Target, a toxin from Enterobacterales: MKKEIVITPSANEDLLTIWLYGCWNFGEMQADRYAMNINKLFSNLMVNNFGGRRTDYGRNFYSVIHSEHIVIYRVEPEQIIIARILHQSQDAPSHITWDTSF

Starting nanobody binder, numbered sequentially along its chain: ELQLVESGGGLVQAGGSLTVSCAASGFLLMFYDVGWSRQAPGKERELVAYIDRGGDITYEDTVKGRFTISRDNAKNTLYLQMNSLKPEDTAMYYCARYLSDTYTPDYWGQGTQVTVSG

Backbone model:
Amino acid sequence: MKKEIVITPSANEDLLTIWLYGCWNFGEMQADRYAMNINKLFSNLMVNNFGGRRTDYGRNFYSVIHSEHIVIYRVEPEQIIIARILHQSQDAPSHITWDTSF
Amino acid sequence: ELQLVESGGGLVQAGGSLTVSCAASGFLLMFYDVGWSRQAPGKERELVAYIDRGGDITYEDTVKGRFTISRDNAKNTLYLQMNSLKPEDTAMYYCARYLSDTYTPDYWGQGTQVTVSG
């Protein structure tokens, strides 16, 4: 059964930062392509949770690697909550600010 | 800060053309289903055109062939090109962001007025 994707405010900021960085360093075409591939990853998660469990982040947390980034998300009965999209070097719970409202 | 800002509305003669725009801030349009709705005085807001995250487009039957929705990812802007306008198209036009695959809007713009005379 297909789950809804919910992107948190912090994850939206992460995506904007990633896209802007790509535009500045690699050009708009490459930045758009990278973002489109992340969007496709989200669509795949809607139908199949293929990420690894991340109990270090908390209950029902998972992650999946996408190139230089890691998508941190939580699985709920009817939704996939995209919590953060981090550069792999930043993947540590003690260094992460979370949206408290999810 | 999350914003959807419509522009480009105005007065146009029946049979004329007009393009309205919706600039998004605080998120990338490509990650959301997005669309245009309109509301005439005394009527309920109705979906006019919709583009999903995958790029698939749906139009309300009375605008098919006359209206074209498009998305410019580099400008993070949604467009509605309206041709062959009729007095019945007079309405406040709103862009919206949607929860995926639900046709449930979670954020609306302020709207831009389109008035078709004649």
């Amino acid at each position: 059964m297909k789950k809804e994707i919910v992107i948190t405010p912090s994850a939206n900021e992460d995506l904007l930062t990633i896209w802007l960085y790509g535009c500045w360093n690699f050009g708009e075409m490459q930045a758009d392509r990278y973002a489109m591939n992340i969007n496709k990853l989200f669509s795949n998660l809607m139908v199949n949770n293929f990420g690894g469990r991340r109990t270090d982040y908390g209950r029902n947390f998972y992650s999946v690697i996408h190139s230089e980034h890691i998508v941190i998300y939580r699985v709920e009965p009817e939704q996939i909550i995209i919590a953060r999209i981090l550069h792999q070097s930043q993947d540590a719970p003690s260094h992460i600010t979370w949206d408290t409202s999810f | 800060e999350l914003q959807l800002v419509e522009s480009g509305g105005g007065l146009v003669q029946a049979g004329g053309s007009l393009t309205v725009s919706c600039a998004a801030s605080g998120f990338l349009l490509m990650f959301y289903d997005v669309g245009w709705s309109r509301q005439a005085p005394g009527k309920e807001r109705e979906l006019v055109a919709y583009i999903d995250r995958g790029g698939d487009i749906t139009y309300e039957d009375t605008v098919k062939g006359r209206f074209t929705i498009s998305r410019d990812n580099a400008k993070n802007t949604l467009y509605l090109q309206m041709n062959s306008l009729k007095p019945e198209d007079t309405a406040m036009y709103y862009c919206a962001r949607y929860l995926s695959d639900t046709y449930t809007p979670d954020y609306w713009g302020q709207g831009t007025q389109v008035t078709v005379s004649g």

All structures and binding outcomes below are computational predictions, and none has been tested by experiment.

## Candidate 1: position 100

The binder receives threonine in place of Ser100, a CDR3 residue that only grazes target Glu4, Ile5 and Met46. Predicted binding is essentially unchanged, so the starting design remains the reference, the best design so far. Thr100 hydrogen-bonds to the backbone of Ile5 and rests against Met46, but these additions apparently count for little.

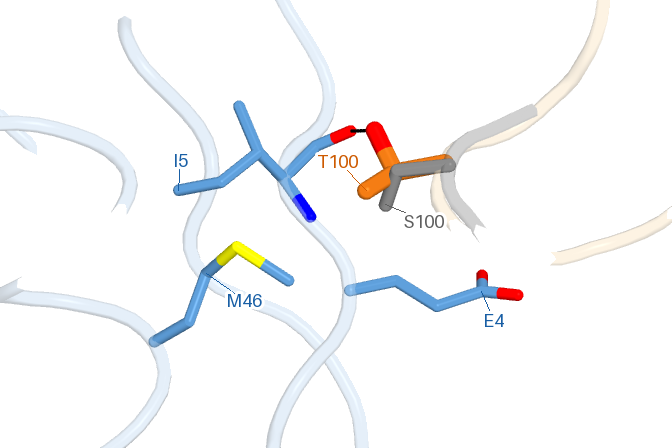
Threonine (new side chain, orange) in place of Ser100 (old, gray), with target Glu4, Ile5 and Met46 in blue. Here and below, any dashes link polar atoms that lie close in one sampled model; only those that persist from model to model count as bonds in the text.

## Candidate 2: position 99

This candidate has arginine in place of Leu99, which lies in CDR3 against target Glu4. It is a better predicted binder and becomes the reference. Arg99 keeps the packing and adds a salt bridge to Glu4, whose negative charge probably favors a basic partner over a purely nonpolar one.

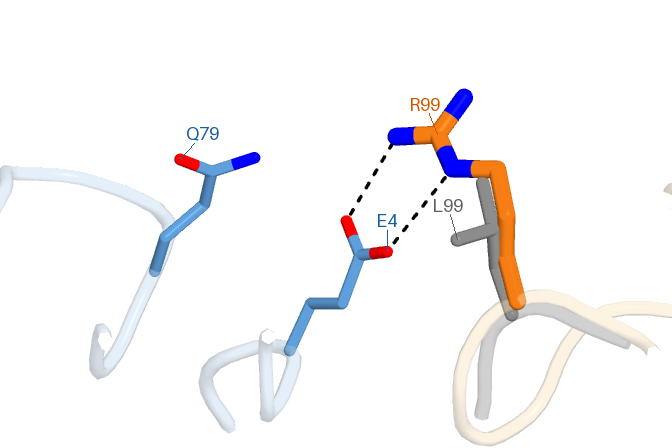
Arginine in place of Leu99, with target Glu4 and Gln79.

## Candidate 3: positions 28, 97 and 100

Three mutations come together: tryptophan in place of Leu28 in CDR1, and tyrosine in place of Arg97 and aspartate in place of Ser100 in CDR3. Leu28 sits against target Leu15 and Trp19, Arg97 brushes target Asn12, and Ser100 contacts target Glu4 and Ile5.

The result is a far poorer predicted binder, with no reliable placement on the target. Tryptophan may be too bulky and aspartate may repel Glu4, but the effects cannot be separated.

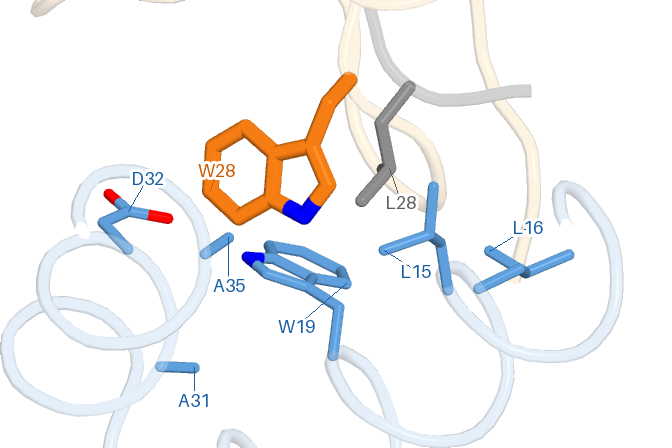
Tryptophan in place of Leu28, with target residues including Leu15, Leu16 and Trp19.

## Candidate 4: positions 26, 31 and 53

CDR1 takes histidine in place of Gly26 and valine in place of Phe31, while CDR2 takes serine in place of Arg53. Gly26 scarcely reaches target Asn12, Phe31 lies against target Leu15, Ala35, Ile38, Asn39 and Phe42, and Arg53 hydrogen-bonds to target Asn39 and Ser43.

The combination is a better predicted binder, and all three mutations enter the reference. His26 packs against and hydrogen-bonds to target Glu13. Val31 contacts Leu15 and Asn39, with a backbone hydrogen bond to the latter, and Ser53 also bonds to Asn39. Binder Met30 gains contact with target Asp32 but loses its backbone bond to Asn39, and binder Arg99 loses its packing on target Glu4. The Glu13 contact or an easier fit of smaller side chains could explain the gain, though no mutation is isolated.

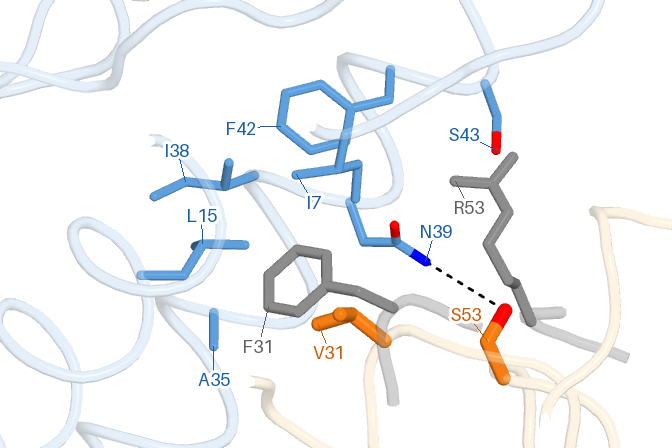
Valine in place of Phe31 and serine in place of Arg53, with target residues including Leu15, Asn39, Phe42 and Ser43.

## Candidate 5: positions 26, 30 and 32

Here CDR1 carries serine in place of His26, histidine in place of Met30 and leucine in place of Tyr32. His26 bonds to target Glu13, Met30 touches target Trp19, Asp32 and Met36, and Tyr32 contacts target Ile7 and hydrogen-bonds to target Asn12.

This is a much poorer predicted binder, and its position on the target is uncertain. Disturbing three contact points at once plausibly leaves the loop too little support.

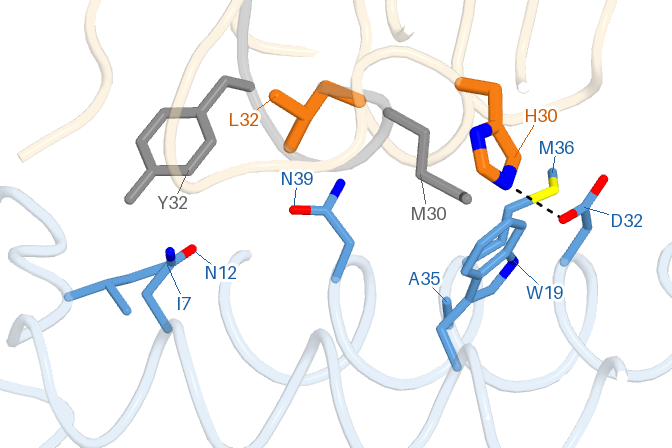
Histidine in place of Met30 and leucine in place of Tyr32, with target residues including Ile7, Asn12, Trp19 and Met36.

## Candidate 6: position 97

Tyrosine in place of Arg97 now appears alone, at a CDR3 position with only marginal contact to target Asn12. The candidate is a poorer predicted binder. Tyr97 makes no consistent target contact, and binder Ser53 loses its hydrogen bond to target Asn39. Contacts at position 97 do not explain the decline; the arginine may help shape the binding loops.

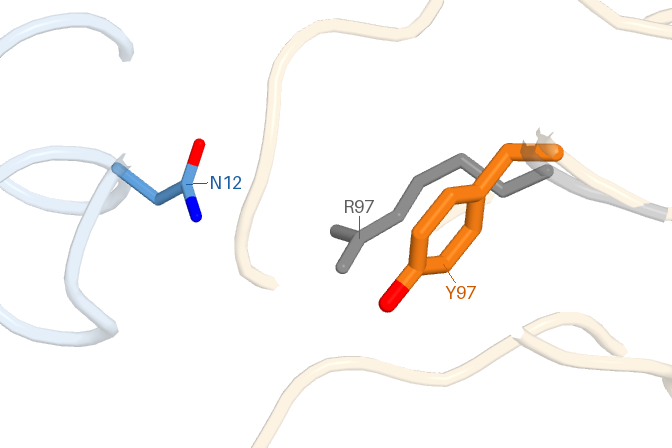
Tyrosine in place of Arg97, with target Asn12.

## Candidate 7: position 100

CDR3 receives arginine in place of Ser100, which in the current reference just brushes target Met46. The outcome is a better predicted binder, adopted as the reference. Arg100 packs against target Ile5 and Met46 and hydrogen-bonds to target Asn39 and Ser43. Arginine seems to suit this mixed surface, with a long hydrocarbon stem for the nonpolar residues and a guanidinium tip for the polar ones.

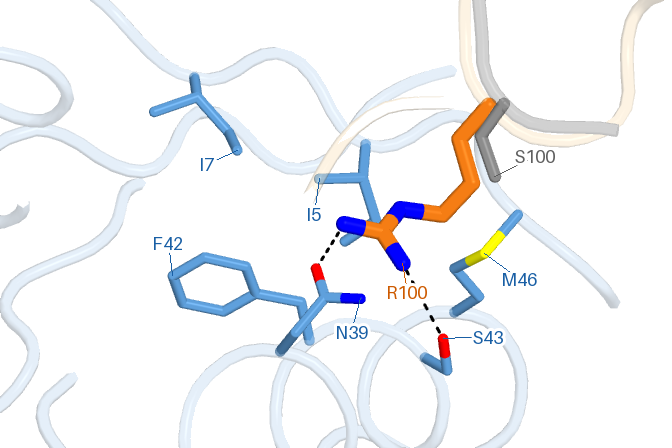
Arginine in place of Ser100, with target residues including Ile5, Asn39, Ser43 and Met46.

## Candidate 8: positions 99, 101 and 103

The mutations, all in CDR3, are leucine in place of Arg99, glycine in place of Asp101 and lysine in place of Tyr103. Arg99 and Asp101 form salt bridges with target Glu4 and Lys2 respectively, while Tyr103 has no regular target partner.

Together they yield a poorer predicted binder. Leu99 hardly reaches Glu4, and neither Gly101 nor Lys103 holds a target contact. Losing both salt bridges is the likeliest cause.

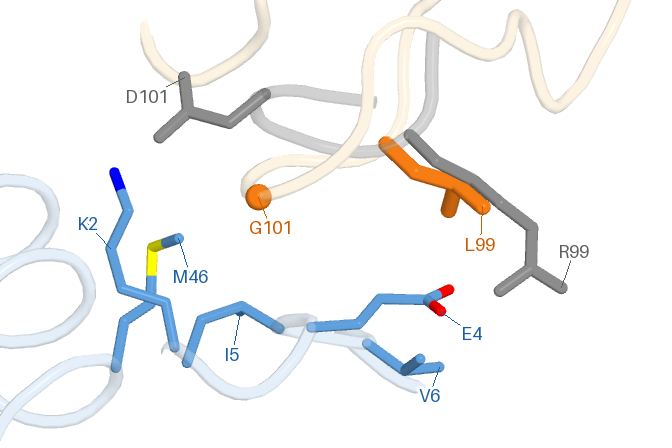
Leucine in place of Arg99 and glycine in place of Asp101, with target residues including Lys2 and Glu4.

## Candidate 9: position 28

Valine in place of Leu28 shortens a CDR1 side chain that rests on Leu15, Leu16 and Trp19 of a target helix. The variant is a poorer predicted binder. Val28 still meets both leucines but misses Trp19, suggesting that it is too short to cover this hydrophobic patch. Contact with target Ala35 also passes from binder Met30 to Val31.

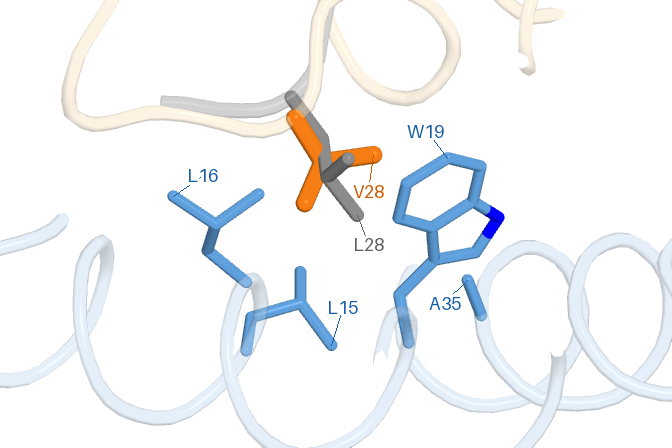
Valine in place of Leu28, with target Leu15, Leu16, Trp19 and Ala35.

## Candidate 10: position 31

This candidate carries asparagine in place of Val31, a CDR1 residue in contact with target Leu15 and Asn39. It is a far poorer predicted binder. Asn31 and the backbone of binder Met30 gain hydrogen bonds to Asn39, but binder Ser53 loses its own, and position 31 no longer packs against Leu15. The new bonds apparently cannot make up for putting a polar amide at a hydrophobic contact.

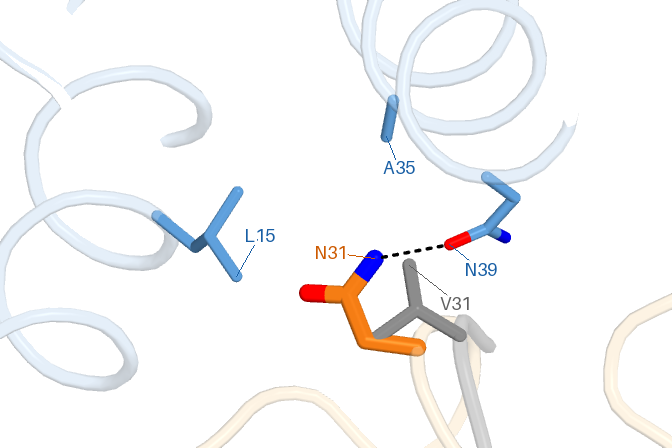
Asparagine in place of Val31, with target Leu15, Ala35 and Asn39.

## Candidate 11: position 100

Asparagine in place of Arg100 alters the CDR3 residue that spans target Ile5, Asn39, Ser43 and Met46. A poorer predicted binder results. Asn100 only skims Asn39 and is probably too short to bridge the site. Binder Val31 gains contact with target Ala35 and a backbone bond to Asn39, without offsetting the loss.

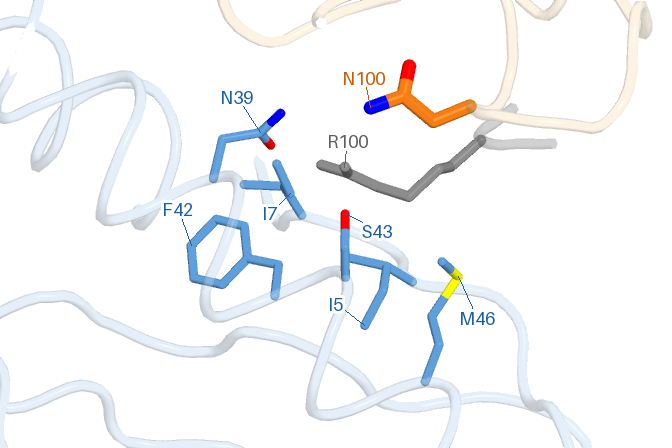
Asparagine in place of Arg100, with target residues including Ile5, Asn39, Ser43 and Met46.

## Candidate 12: positions 31, 100 and 101

Glutamine in place of Val31 in CDR1 accompanies tyrosine in place of Arg100 and glutamate in place of Asp101 in CDR3. Val31 touches target Leu15 and Asn39, Arg100 engages target Ile5, Asn39, Ser43 and Met46, and Asp101 pairs with target Lys2.

The candidate is a much poorer predicted binder, although its contacts look plentiful. Gln31 keeps Leu15 and bonds to Asn39 and the backbone of target Ala35, while Tyr100 retains the arginine's partners and adds target Phe42. However, Glu101 trades the Lys2 salt bridge for a hydrogen bond to Ser43, binder Tyr32 leaves target Ile7, and binder Ser53 loses its bond to Asn39. These losses, and the cost of removing water from a polar group at position 31, may outweigh the additions.

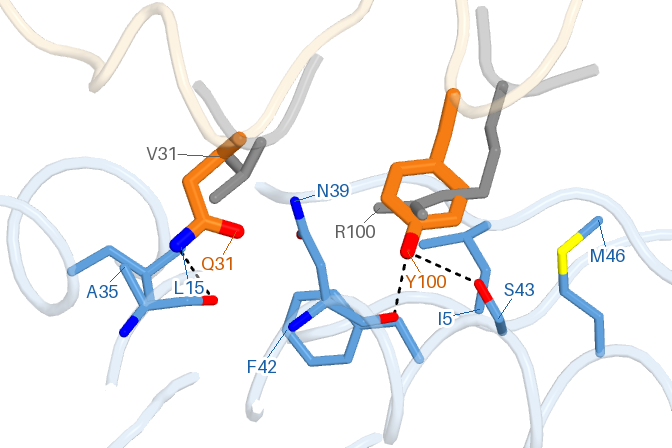
Tyrosine in place of Arg100 and glutamine in place of Val31, with target residues including Leu15, Ala35, Asn39 and Phe42.

## Candidate 13: position 28

CDR1 has tyrosine in place of Leu28, the residue seated on target Leu15, Leu16 and Trp19. This single mutation makes a far poorer predicted binder. No dependable bound arrangement emerges, so the new contacts are unknown, but a large ring with a polar tip may not fit where leucine does.

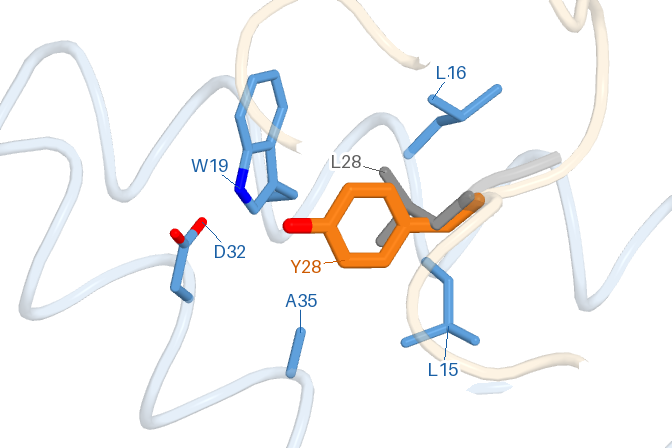
Tyrosine in place of Leu28, overlaid on the reference pose, with target residues including Leu15, Leu16 and Trp19.

## Candidate 14: position 28

Isoleucine in place of Leu28 moves the branch point of the same side chain, which contacts target Leu15, Leu16 and Trp19. The isomer is a poorer predicted binder. Ile28 keeps all three partners, so its contacts alone do not explain the result. Binder framework residue Asn73 loses a hydrogen bond to target Asp32, while binder Arg100 gains one to the backbone of target Asn39. Branching nearer the backbone may subtly alter how the loop sits.

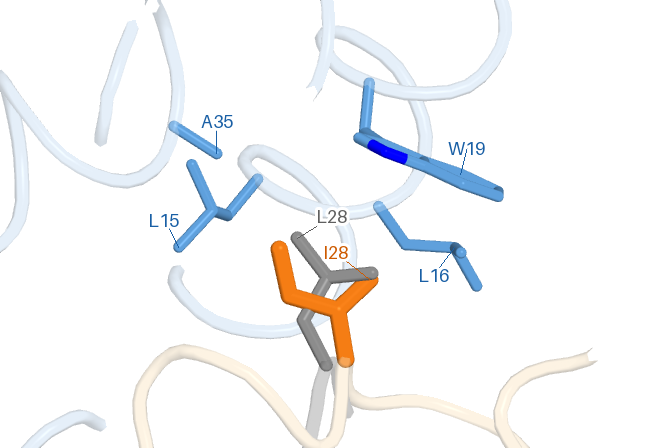
Isoleucine in place of Leu28, with target Leu15, Leu16, Trp19 and Ala35.

## Candidate 15: positions 26, 100 and 101

This candidate combines glycine in place of His26 in CDR1 with leucine in place of Arg100 and glutamine in place of Asp101 in CDR3. His26 bonds to target Glu13, Arg100 reaches target Ile5, Asn39, Ser43 and Met46, and Asp101 pairs with target Lys2.

It is a poorer predicted binder. Gly26 makes only glancing contacts, Leu100 packs against target Ile5 and Ile7 without hydrogen bonds, and Gln101 leaves Lys2 to bond with Ser43 and touch Met46. The lost polar interactions probably share responsibility.

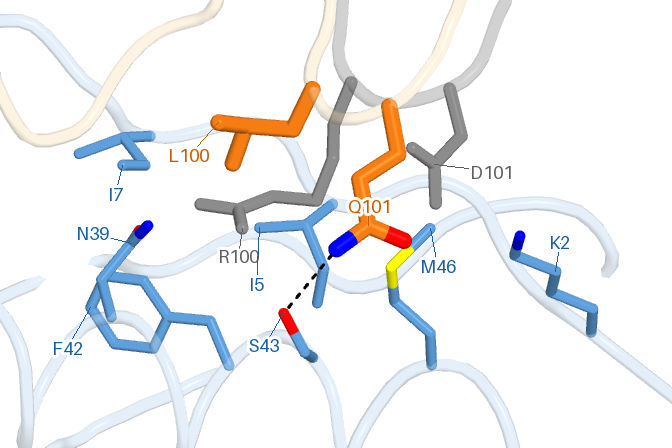
Leucine in place of Arg100 and glutamine in place of Asp101, with target residues including Lys2, Ile5, Ser43 and Met46.

## Candidate 16: position 53

CDR2 takes glutamate in place of Ser53, which hydrogen-bonds to target Asn39. The mutation gives a poorer predicted binder. Glu53 loses that bond and merely grazes target Met36 and Asn39. Binder Met30, Tyr32 and Arg100 also lose their packing with target Ala35, Ile7 and Met46 respectively, suggesting that the longer, acidic side chain unsettles the wider interface.

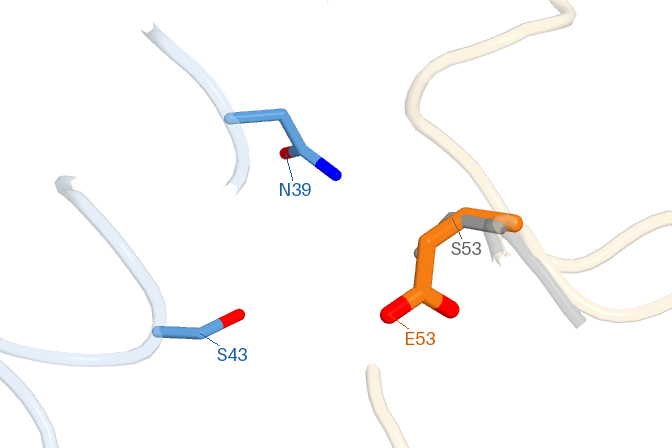
Glutamate in place of Ser53, with target Asn39 and Ser43.

## Candidate 17: positions 27, 30 and 100

CDR1 receives asparagine in place of Phe27 and valine in place of Met30, and CDR3 methionine in place of Arg100. Phe27 leans on target Asn12, Met30 on target Trp19, Asp32, Ala35 and Met36, and Arg100 links target Ile5 and Met46 with Asn39 and Ser43.

The result is a far poorer predicted binder that cannot be placed on the target with confidence. Reduced CDR1 packing and the loss of arginine's hydrogen-bonding tip are both plausible causes.

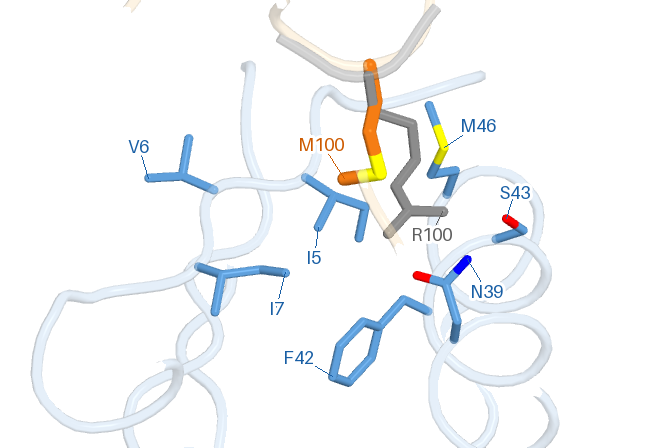
Methionine in place of Arg100, overlaid on the reference pose, with target residues including Ile5, Asn39, Ser43 and Met46.

## Candidate 18: position 32

Serine in place of Tyr32 changes a CDR1 residue that packs against target Ile7 and Asn12 and hydrogen-bonds to the latter. This is a much poorer predicted binder. Ser32 has no lasting target contact, although binder Val31 picks up target Ala35. Keeping a hydroxyl appears insufficient without the ring that provides reach and packing surface.

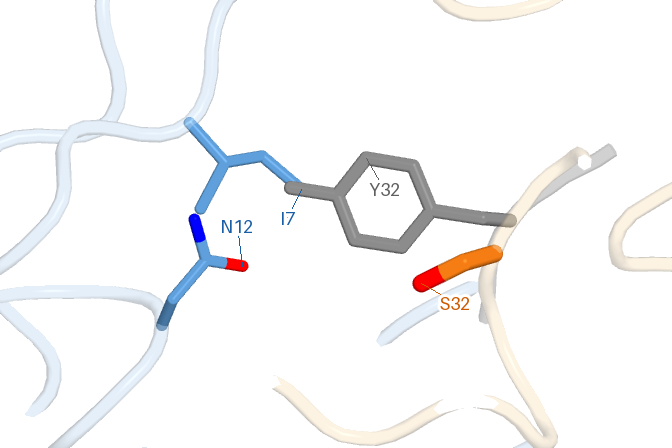
Serine in place of Tyr32, with target Ile7 and Asn12.

## Candidate 19: positions 31, 99 and 100

Tyrosine in place of Val31 in CDR1 joins tyrosine in place of Arg99 and serine in place of Arg100 in CDR3. Val31 contacts target Leu15 and Asn39, Arg99 pairs with target Glu4, and Arg100 engages target Ile5, Asn39, Ser43 and Met46.

The candidate is a far poorer predicted binder and sits differently on the target. Tyr31 packs against target Leu15, Ala35 and Ile38 and bonds to the Leu15 backbone, Tyr99 leaves Glu4 for Met46, and Ser100 scarcely reaches Asn39 and Ser43. Binder His26 exchanges target Glu13 for a backbone bond to target Asn12, binder Phe27 loses Asn12, and binder Asn73 meets target Trp19. Added bulk at position 31 and removal of both arginines may jointly drive the shift.

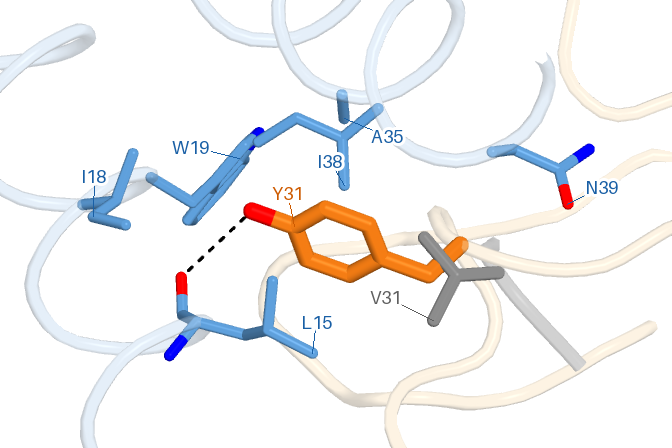
Tyrosine in place of Val31, with target residues including Leu15, Ala35, Ile38 and Asn39.

## The final design and what the target favors

Candidate 7 is the best design overall, a far better predicted binder than the start, with a confidently modelled interface. It carries forward the mutations to His26, Val31, Ser53, Arg99 and Arg100.

Final sequence: ELQLVESGGGLVQAGGSLTVSCAASHFLLMVYDVGWSRQAPGKERELVAYIDSGGDITYEDTVKGRFTISRDNAKNTLYLQMNSLKPEDTAMYYCARYRRDTYTPDYWGQGTQVTVSG

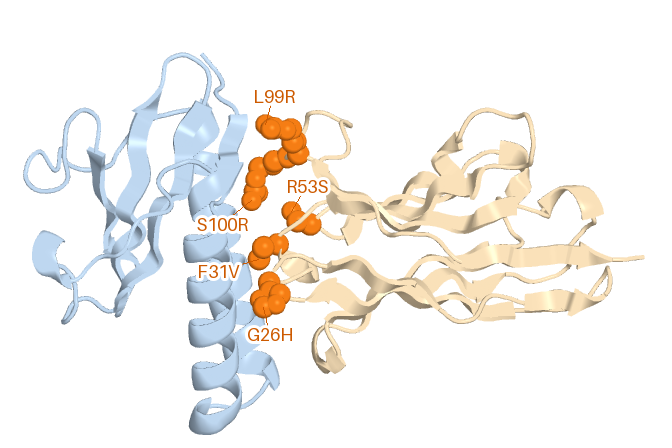
The final complex, with the target pale blue, the binder pale orange and side chains that differ from the start as orange spheres.

The predictions favor a closely fitted, largely hydrophobic CDR1 against the target's helices. Binder position 28 prefers leucine on target Leu15, Leu16 and Trp19 over shorter, differently branched or aromatic residues. Position 31 does best with compact, nonpolar valine, and position 32 with a tyrosine that reaches target Ile7 and Asn12. Binder His26, Phe27 and Met30 add contacts, though they are mutated only in combinations.

Around this core, the predictions favor matched polar partners on the binder: a small hydrogen-bonding residue at 53 for target Asn39, arginine at 99 for target Glu4 and, less certainly, aspartate at 101 for target Lys2. Position 100 does best with arginine, which both packs against target Ile5 and Met46 and bonds to target Asn39 and Ser43. Binder Arg97 appears worth keeping despite its minimal contact.

The modelled outcomes argue against polar amides at binder position 31, glutamate at 53, shortening the side chains at 32 or 100, and giving up the CDR3 salt bridges, even when the replacement offers new contacts.